# Reading a nanobody's interface with ARAD1D48334p

An alanine on a helix of ARAD1D48334p, a fungal protein, has a side chain so small that a binder can reach the backbone beside it. Our nanobody starts out doing just that. Every structure and change in binding described here is a prediction, not a measurement.

Target: MAEDGRYIVRFKASATDDEYKKTIEGIKAAGGKVTHEYTLFKGFAAYLPQGHLTTLSTHPAVDEVENDQQVHTQ

Starting nanobody: QVQLVESGGGLVQAGGSLRLSCAASGFTSRILIMAWYRQAPGKEREWVAAIYTKSGSTRYADSVKGRFTISRDNAKNTVYLQMNSLKPEDTAVYYCNVFTVDSSGYFDTYWGQGTQVTVSA

The predicted pose of the binder on its target:
């Protein structure tokens, strides 16, 4: 059972490709996983290890970090 | 001047142990994550283990869980990989990887040159 939360990370329009790539490398280094990279905006979906959410949320080029949990109908 | 110096690689028989070290120096940004990767001949580089410097939390690839232990000496900015119960499949060049954040929140990544680990049957 995965313990990591899934998040959508959206970057500001001003974010460089370099900062985008470095952010992904940090997620990989922490043992997280990027599952999808979006084409309509600069961003990705990823499973983030505990504690990495704060790291991403404070990055100047990151616009929004949003939890992507599946909704349960019960 | 940023330096990552790996050591501790070598030749060992299956079932043996090795301890890798990676000494980080010259960093002006804060180190967030220290990690080990490995690359076997003809294969892609794969993540092995990581440690968060702030919390001390560790994570491992499934292929090494229970055999490898990552640890860190905060005073020396040195990360270790204790490799026990080594298998021929662990033969690879092992790379140290450091992920940093500066005072403005921007990231950087740094790689060592690698140290060879060879595990004979």
């Amino acid at each position: 059972m995965a313990e990591d939360g899934r998040y959508i990370v959206r970057f500001k329009a001003s974010a460089t490709d370099d900062e985008y790539k470095k952010t992904i490398e940090g997620i990989k280094a922490a043992g997280g996983k990027v599952t999808h990279e979006y084409t309509l905006f600069k961003g990705f979906a990823a499973y983030l290890p505990q504690g990495h959410l704060t790291t991403l949320s404070t990055h100047p080029a990151v616009d929004e970090v949003e939890n992507d949990q599946q909704v349960h109908t019960q | 001047q940023v330096q990552l110096v790996e050591s501790g690689g070598g030749l060992v028989q299956a079932g043996g142990s090795l301890r890798l070290s990676c000494a980080a120096s010259g960093f002006t940004s804060r180190i967030l994550i220290m990690a080990w990767y490995r690359q076997a001949p003809g294969k892609e580089r794969e993540w092995v283990a990581a440690i968060y410097t702030k919390s001390g939390s560790t994570r491992y690839a499934d292929s090494v869980k229970g055999r490898f232990t990552i640890s860190r000496d905060n005073a020396k900015n040195t990360v270790y990989l204790q490799m026990n119960s080594l298998k021929p499949e662990d033969t690879a060049v092992y790379y140290c990887n450091v992920f940093t954040v500066d005072s403005s929140g921007y990231f950087d990544t740094y790689w060592g040159q690698g140290t060879q680990v060879t595990v004979s049957a």

Numbering runs sequentially along each chain, not by an antibody scheme. The alanine is target A29, whose backbone hydrogen-bonds to the binder's framework residues Y37 and W47. Edits always refer to the binder, and each mutant is compared with the baseline, the best design so far.

## L32S/F99Y/S104R

Q: Is predicted binding increased, decreased or unchanged by L32S/F99Y/S104R?

A: Greatly decreased, with no reliable pose. In the baseline, CDR3's F99 rests on target G26, while L32 and S104 only graze the target. A glycine lets a ring lie close, perhaps too close for an added hydroxyl, but any of these edits could be responsible.

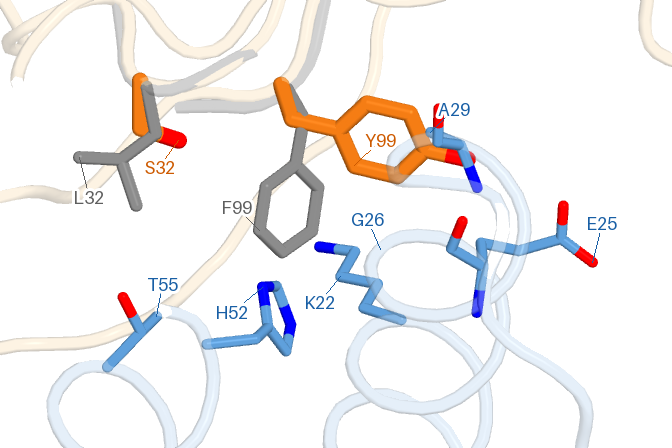
F99Y and L32S overlaid on the earlier pose near target G26 and T55, with old side chains gray, new ones orange and target residues blue. Throughout, dashed lines are the polar contacts of just the one model drawn; only those that persist from model to model count as bonds in the text.

## Y52Q/G105P

Q: Does Y52Q/G105P impair modelled binding?

A: Yes, severely, and the placement becomes uncertain. CDR2's Y52 covers target A30 and hydrogen-bonds to target H52. Glutamine can hydrogen-bond but has no broad ring face. Proline may also constrain CDR3 where G105 skims target H59 and P60.

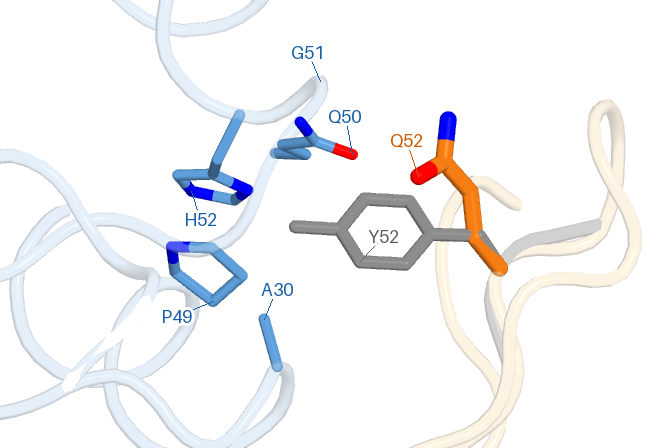
Y52Q overlaid on the earlier pose near target A30 and H52.

## A35L/Y52S/R59L

Q: Is A35L/Y52S/R59L a predicted gain, a loss or neutral?

A: A large loss, without a dependable complex. CDR2's R59 forms a salt bridge with target D4 and leans on target P49; leucine cannot supply the charge. The mutant also removes the ring at binder position 52 and adds bulk beside target A29.

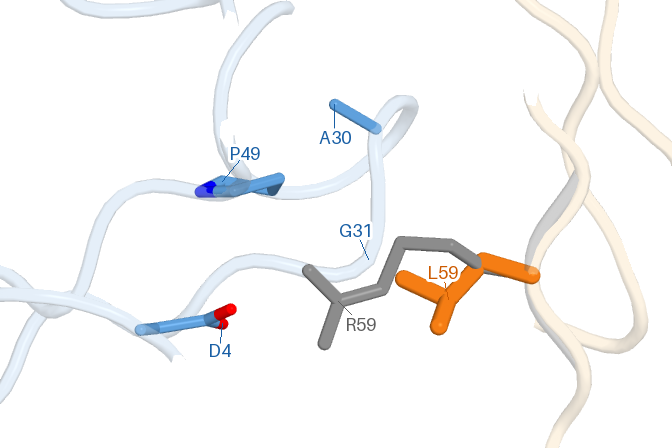
R59L overlaid on the earlier pose near target D4 and P49.

## A50T/F99N

Q: Up, down or flat: computed binding after A50T/F99N?

A: Far down, and no pose is convincing. Binder A50 lightly touches target A29 and A30, where a branched threonine may not fit. Asparagine replaces the ring over target G26 with a small polar group.

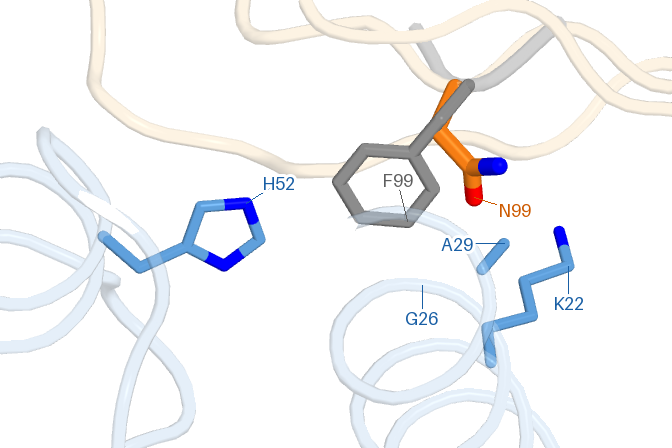
F99N near target G26 and A29.

## R59L/N97D/G105P

Q: How would you classify the predicted effect of R59L/N97D/G105P?

A: Binding is greatly decreased, and docking is unreliable. The arginine paired with target D4 goes, and proline returns to CDR3. N97D also puts a charge near target A29, whose methyl group cannot compensate it.

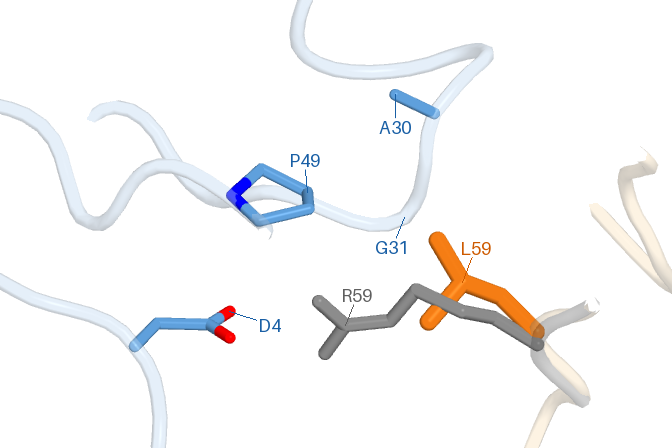
R59L overlaid on the earlier pose near target D4 and P49.

## I33T/Y52E/F107Y

Q: Is I33T/Y52E/F107Y expected to impair binding?

A: Yes, badly, leaving the pose in doubt. CDR1's I33 covers target A29 and A30, and CDR3's F107 nestles among target T23, T55, L56 and H59. Every edit makes a packing residue more polar, which plausibly suits these patches poorly.

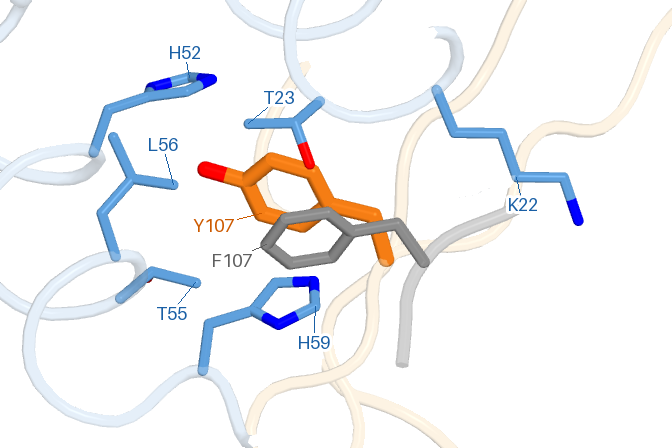
F107Y among target T23, T55, L56 and H59.

## R59P/F107I

Q: Gain, loss or neutral: what is predicted for R59P/F107I?

A: A heavy loss, with no trustworthy placement. Proline cannot pair with target D4 and may distort the binder's strand. Isoleucine keeps position 107 hydrophobic, but lacks phenylalanine's reach and flat shape.

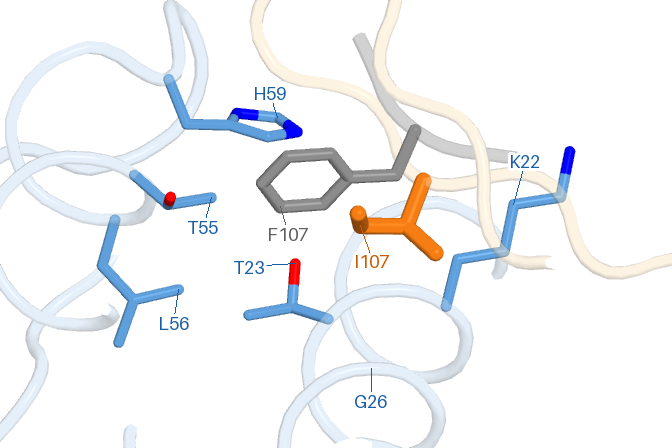
F107I overlaid on the earlier pose near target T23, L56 and H59.

## S104W/T109K

Q: Does S104W/T109K send modelled binding up, down or nowhere?

A: Down. Binder K109 forms a salt bridge with target E25, which threonine only brushed, and binder F99 adds contacts with E25 and A29. Yet the tryptophan hardly engages target T58 and P60, and binder Y37 loses its hydrogen bond to the A29 backbone. That loss may outweigh the new charge pair.

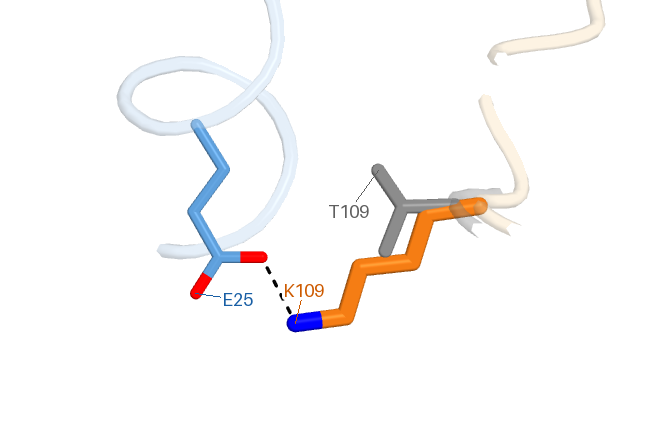
T109K beside target E25.

## Y52V/R59P/S104N

Q: Does predicted binding increase, decrease or hold with Y52V/R59P/S104N?

A: It decreases sharply, and no clear pose emerges. The mutant gives up both the ring over target A30 and the charge facing target D4. These probably matter more than binder S104, a marginal contact.

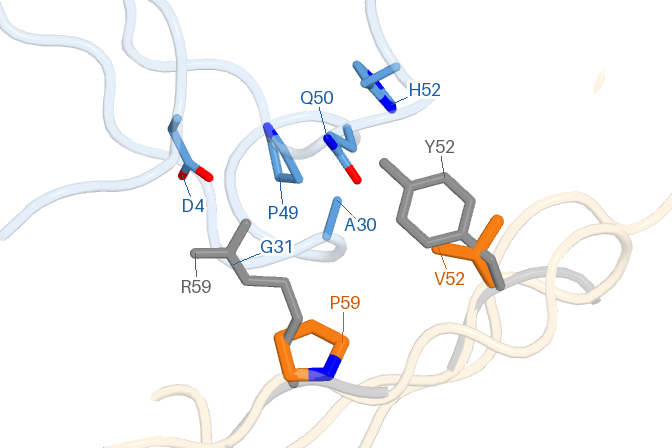
Y52V and R59P overlaid on the earlier pose near target A30, D4 and P49.

## V101Q/T109S

Q: Does V101Q/T109S impair computed binding?

A: No, it improves it. Binder V101 had no stable contact, whereas the longer, polar glutamine hydrogen-bonds to target T58. Serine at binder position 109 turns a faint touch on target E25 into a hydrogen bond. Either or both could explain the gain, and both enter the baseline.

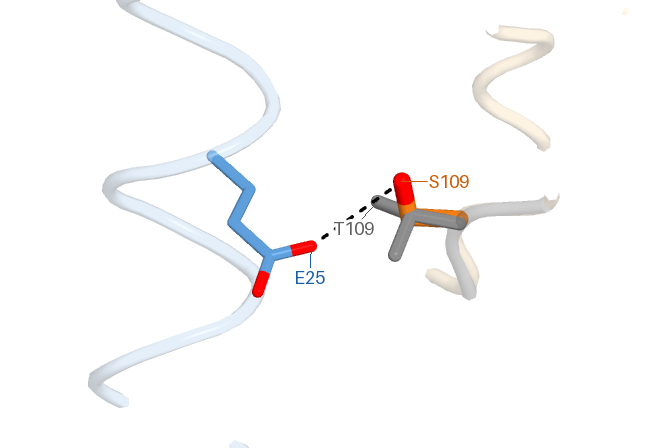
T109S beside target E25.

## Y52Q/F99E/D108H

Q: Would you label Y52Q/F99E/D108H a predicted gain, loss or neutral?

A: A large loss, with the complex unresolved. CDR3's D108 forms a salt bridge with target K22, which histidine cannot reproduce. The rings over target A30 and G26 disappear too, so the causes cannot be separated.

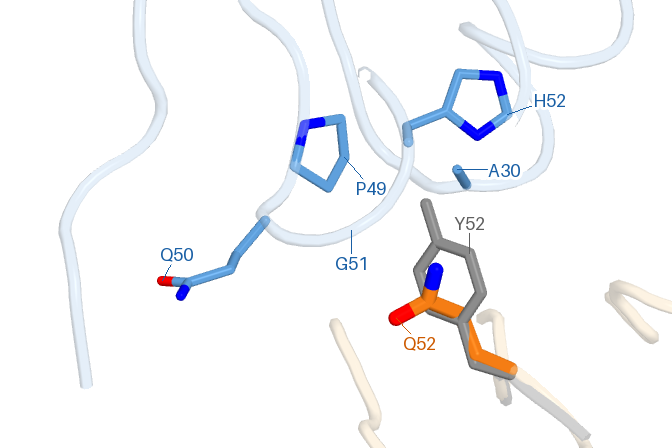
Y52Q overlaid on the earlier pose near target A30 and H52.

## S104A/Y106N/F107L

Q: After S104A/Y106N/F107L, is expected binding up, down or flat?

A: Down. Binder Y106 spanned target E19, H59 and P60; asparagine keeps only P60. Binder L107 holds target T55 and H59 but releases T23 and L56, while A104 stays peripheral. Binder S109 also loses its hydrogen bond to target E25. New packing by binder L32, A50 and F99 apparently does not compensate.

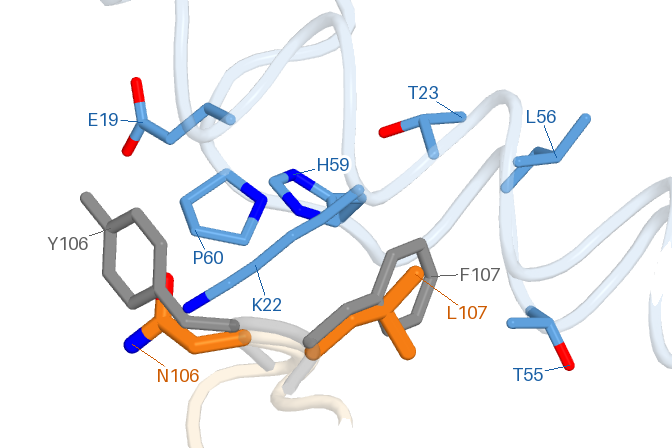
F107L and Y106N near target E19, T23, L56, H59 and P60.

## I33E/G105L/Y106R

Q: Does I33E/G105L/Y106R leave modelled binding increased, decreased or unchanged?

A: Greatly decreased, with no credible pose. Glutamate brings a charge to the nonpolar patch at target A29 and A30. Leucine may crowd the CDR3 turn, and arginine, although it might pair with target E19, replaces a well-seated ring.

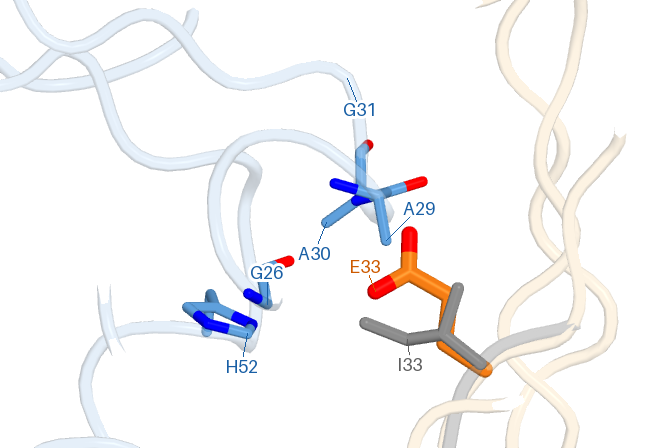
I33E overlaid on the earlier pose near target A29 and A30.

## Y52P/F107Y

Q: Is binding predicted to suffer with Y52P/F107Y?

A: Yes, greatly, and the orientation is uncertain. The added hydroxyl may fit poorly near target T23 and L56. However, both mutants carrying F107Y also lose the ring at binder position 52, so its own cost is unknown.

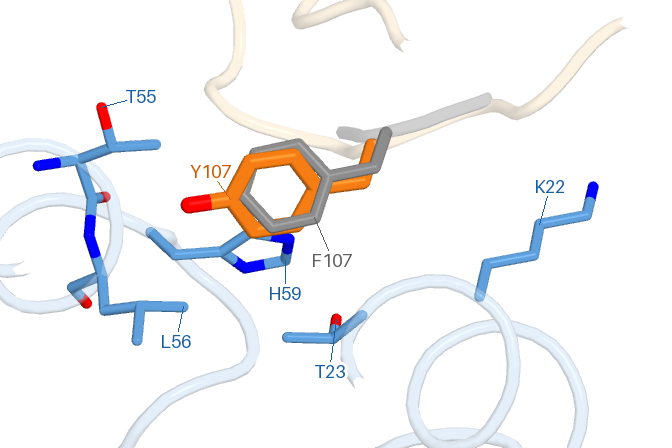
F107Y among target T23, T55, L56 and H59.

## Y52F/K54G/S55D

Q: In the model, is Y52F/K54G/S55D a gain, a loss or neutral?

A: A gain. Phenylalanine gives up the hydrogen bond to target H52 but still covers target A30, suggesting that the ring matters more than the hydroxyl. Binder R59 adds a hydrogen bond to the A30 backbone. Binder positions 54 and 55 make no lasting contact before or after, though they might reshape CDR2. All three edits join the baseline.

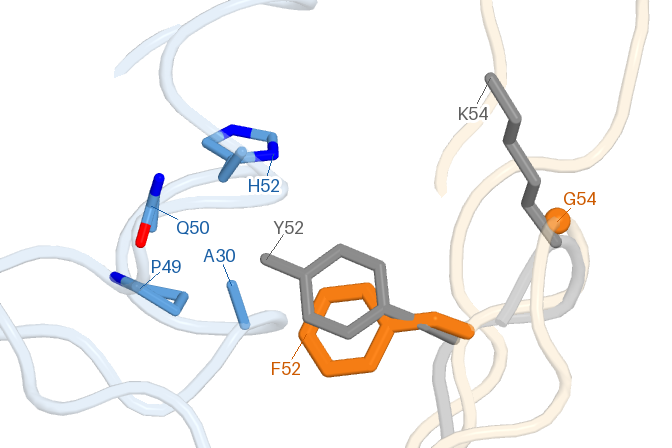
Y52F and K54G near target A30, P49 and H52.

## R59H/G105S

Q: Up, down or flat: predicted binding with R59H/G105S?

A: Far down, without a secure pose. Histidine is shorter and mostly neutral, so it is unlikely to link target D4 and the A30 backbone as arginine does. Serine may also disturb a turn that relies on glycine's flexibility.

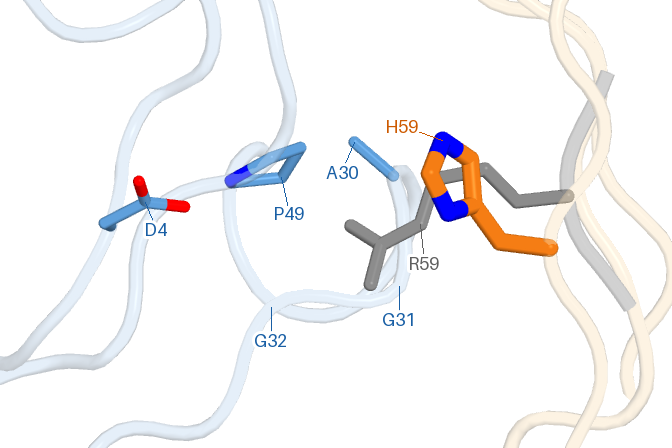
R59H near target D4, A30 and P49.

## F52G/Q101D/D108Y

Q: How does computed binding change with F52G/Q101D/D108Y?

A: It decreases steeply, and the docking cannot be trusted. Glycine leaves no side chain to cover target A30, aspartate may fall short of target T58, and tyrosine cannot form the salt bridge with target K22.

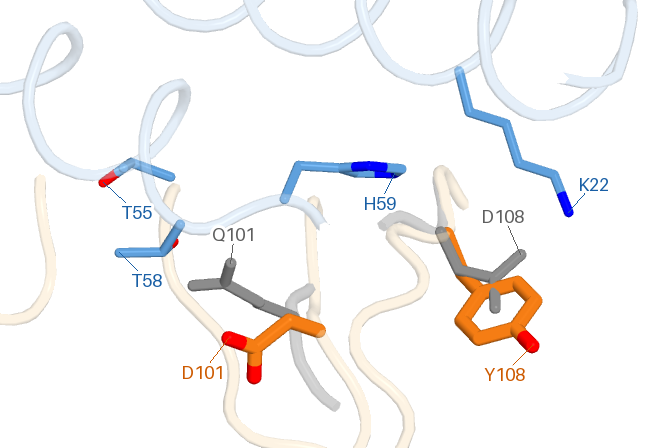
Q101D and D108Y overlaid on the earlier pose near target T58 and K22.

## S57N/F107M/S109A

Q: Does S57N/F107M/S109A impair predicted binding?

A: Yes, severely. Methionine keeps target T23 and H59 but misses T55 and L56. Alanine cannot hydrogen-bond to target E25, and binder position 57 remains out of steady contact. Binder R59 loses its bond to the A30 backbone, and binder D108 its packing against K22. Extra packing by binder F99 and a bond from binder Q101 to the target's T55 backbone seem insufficient to offset this.

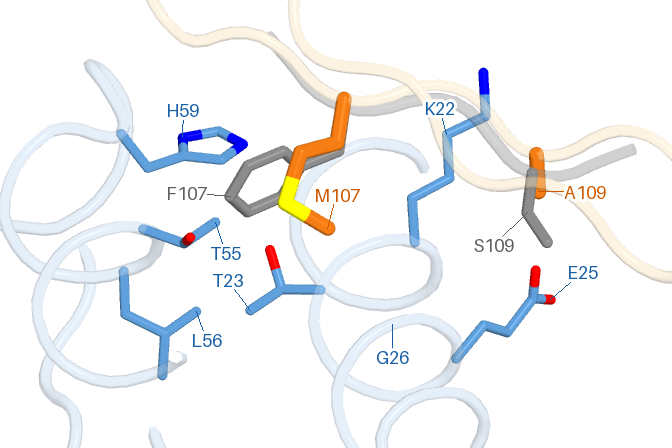
F107M and S109A near target T23, E25, T55, L56 and H59.

## What this target wants

The best design carries Y52F/K54G/S55D/V101Q/T109S. Its interface is confidently modelled, and its predicted binding is far better than that of the start.

Best design: QVQLVESGGGLVQAGGSLRLSCAASGFTSRILIMAWYRQAPGKEREWVAAIFTGDGSTRYADSVKGRFTISRDNAKNTVYLQMNSLKPEDTAVYYCNVFTQDSSGYFDSYWGQGTQVTVSA

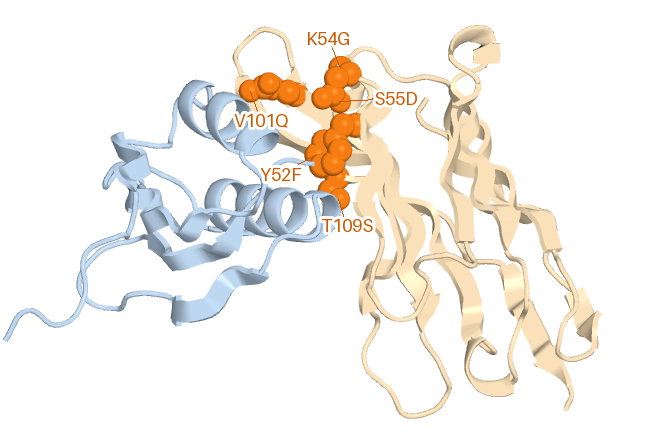
The whole final complex, with the target pale blue, the binder pale orange and side chains that differ from the start as orange spheres.

The predictions favor close, nonpolar cover for the target's small helix residues: binder I33 over A29 and A30, F52 over A30, and F99 over G26. Binder Y37 and W47 should keep their hydrogen bonds to the A29 backbone. CDR3's rings cover the neighboring surface, with Y106 across target E19, H59 and P60, and F107 among target T23, T55, L56 and H59.

Around this core, the models favor matched polar partners: binder R59 for target D4 and the A30 backbone, binder D108 for target K22, binder Q101 for target T58, and binder S109 for target E25.

They argue against removing the rings or those charges, adding polarity over the alanines, and replacing binder G105. Bulk or a new salt bridge at the rim is no guarantee of a gain. Because every mutant combines edits, these preferences are inferred from patterns rather than isolated effects.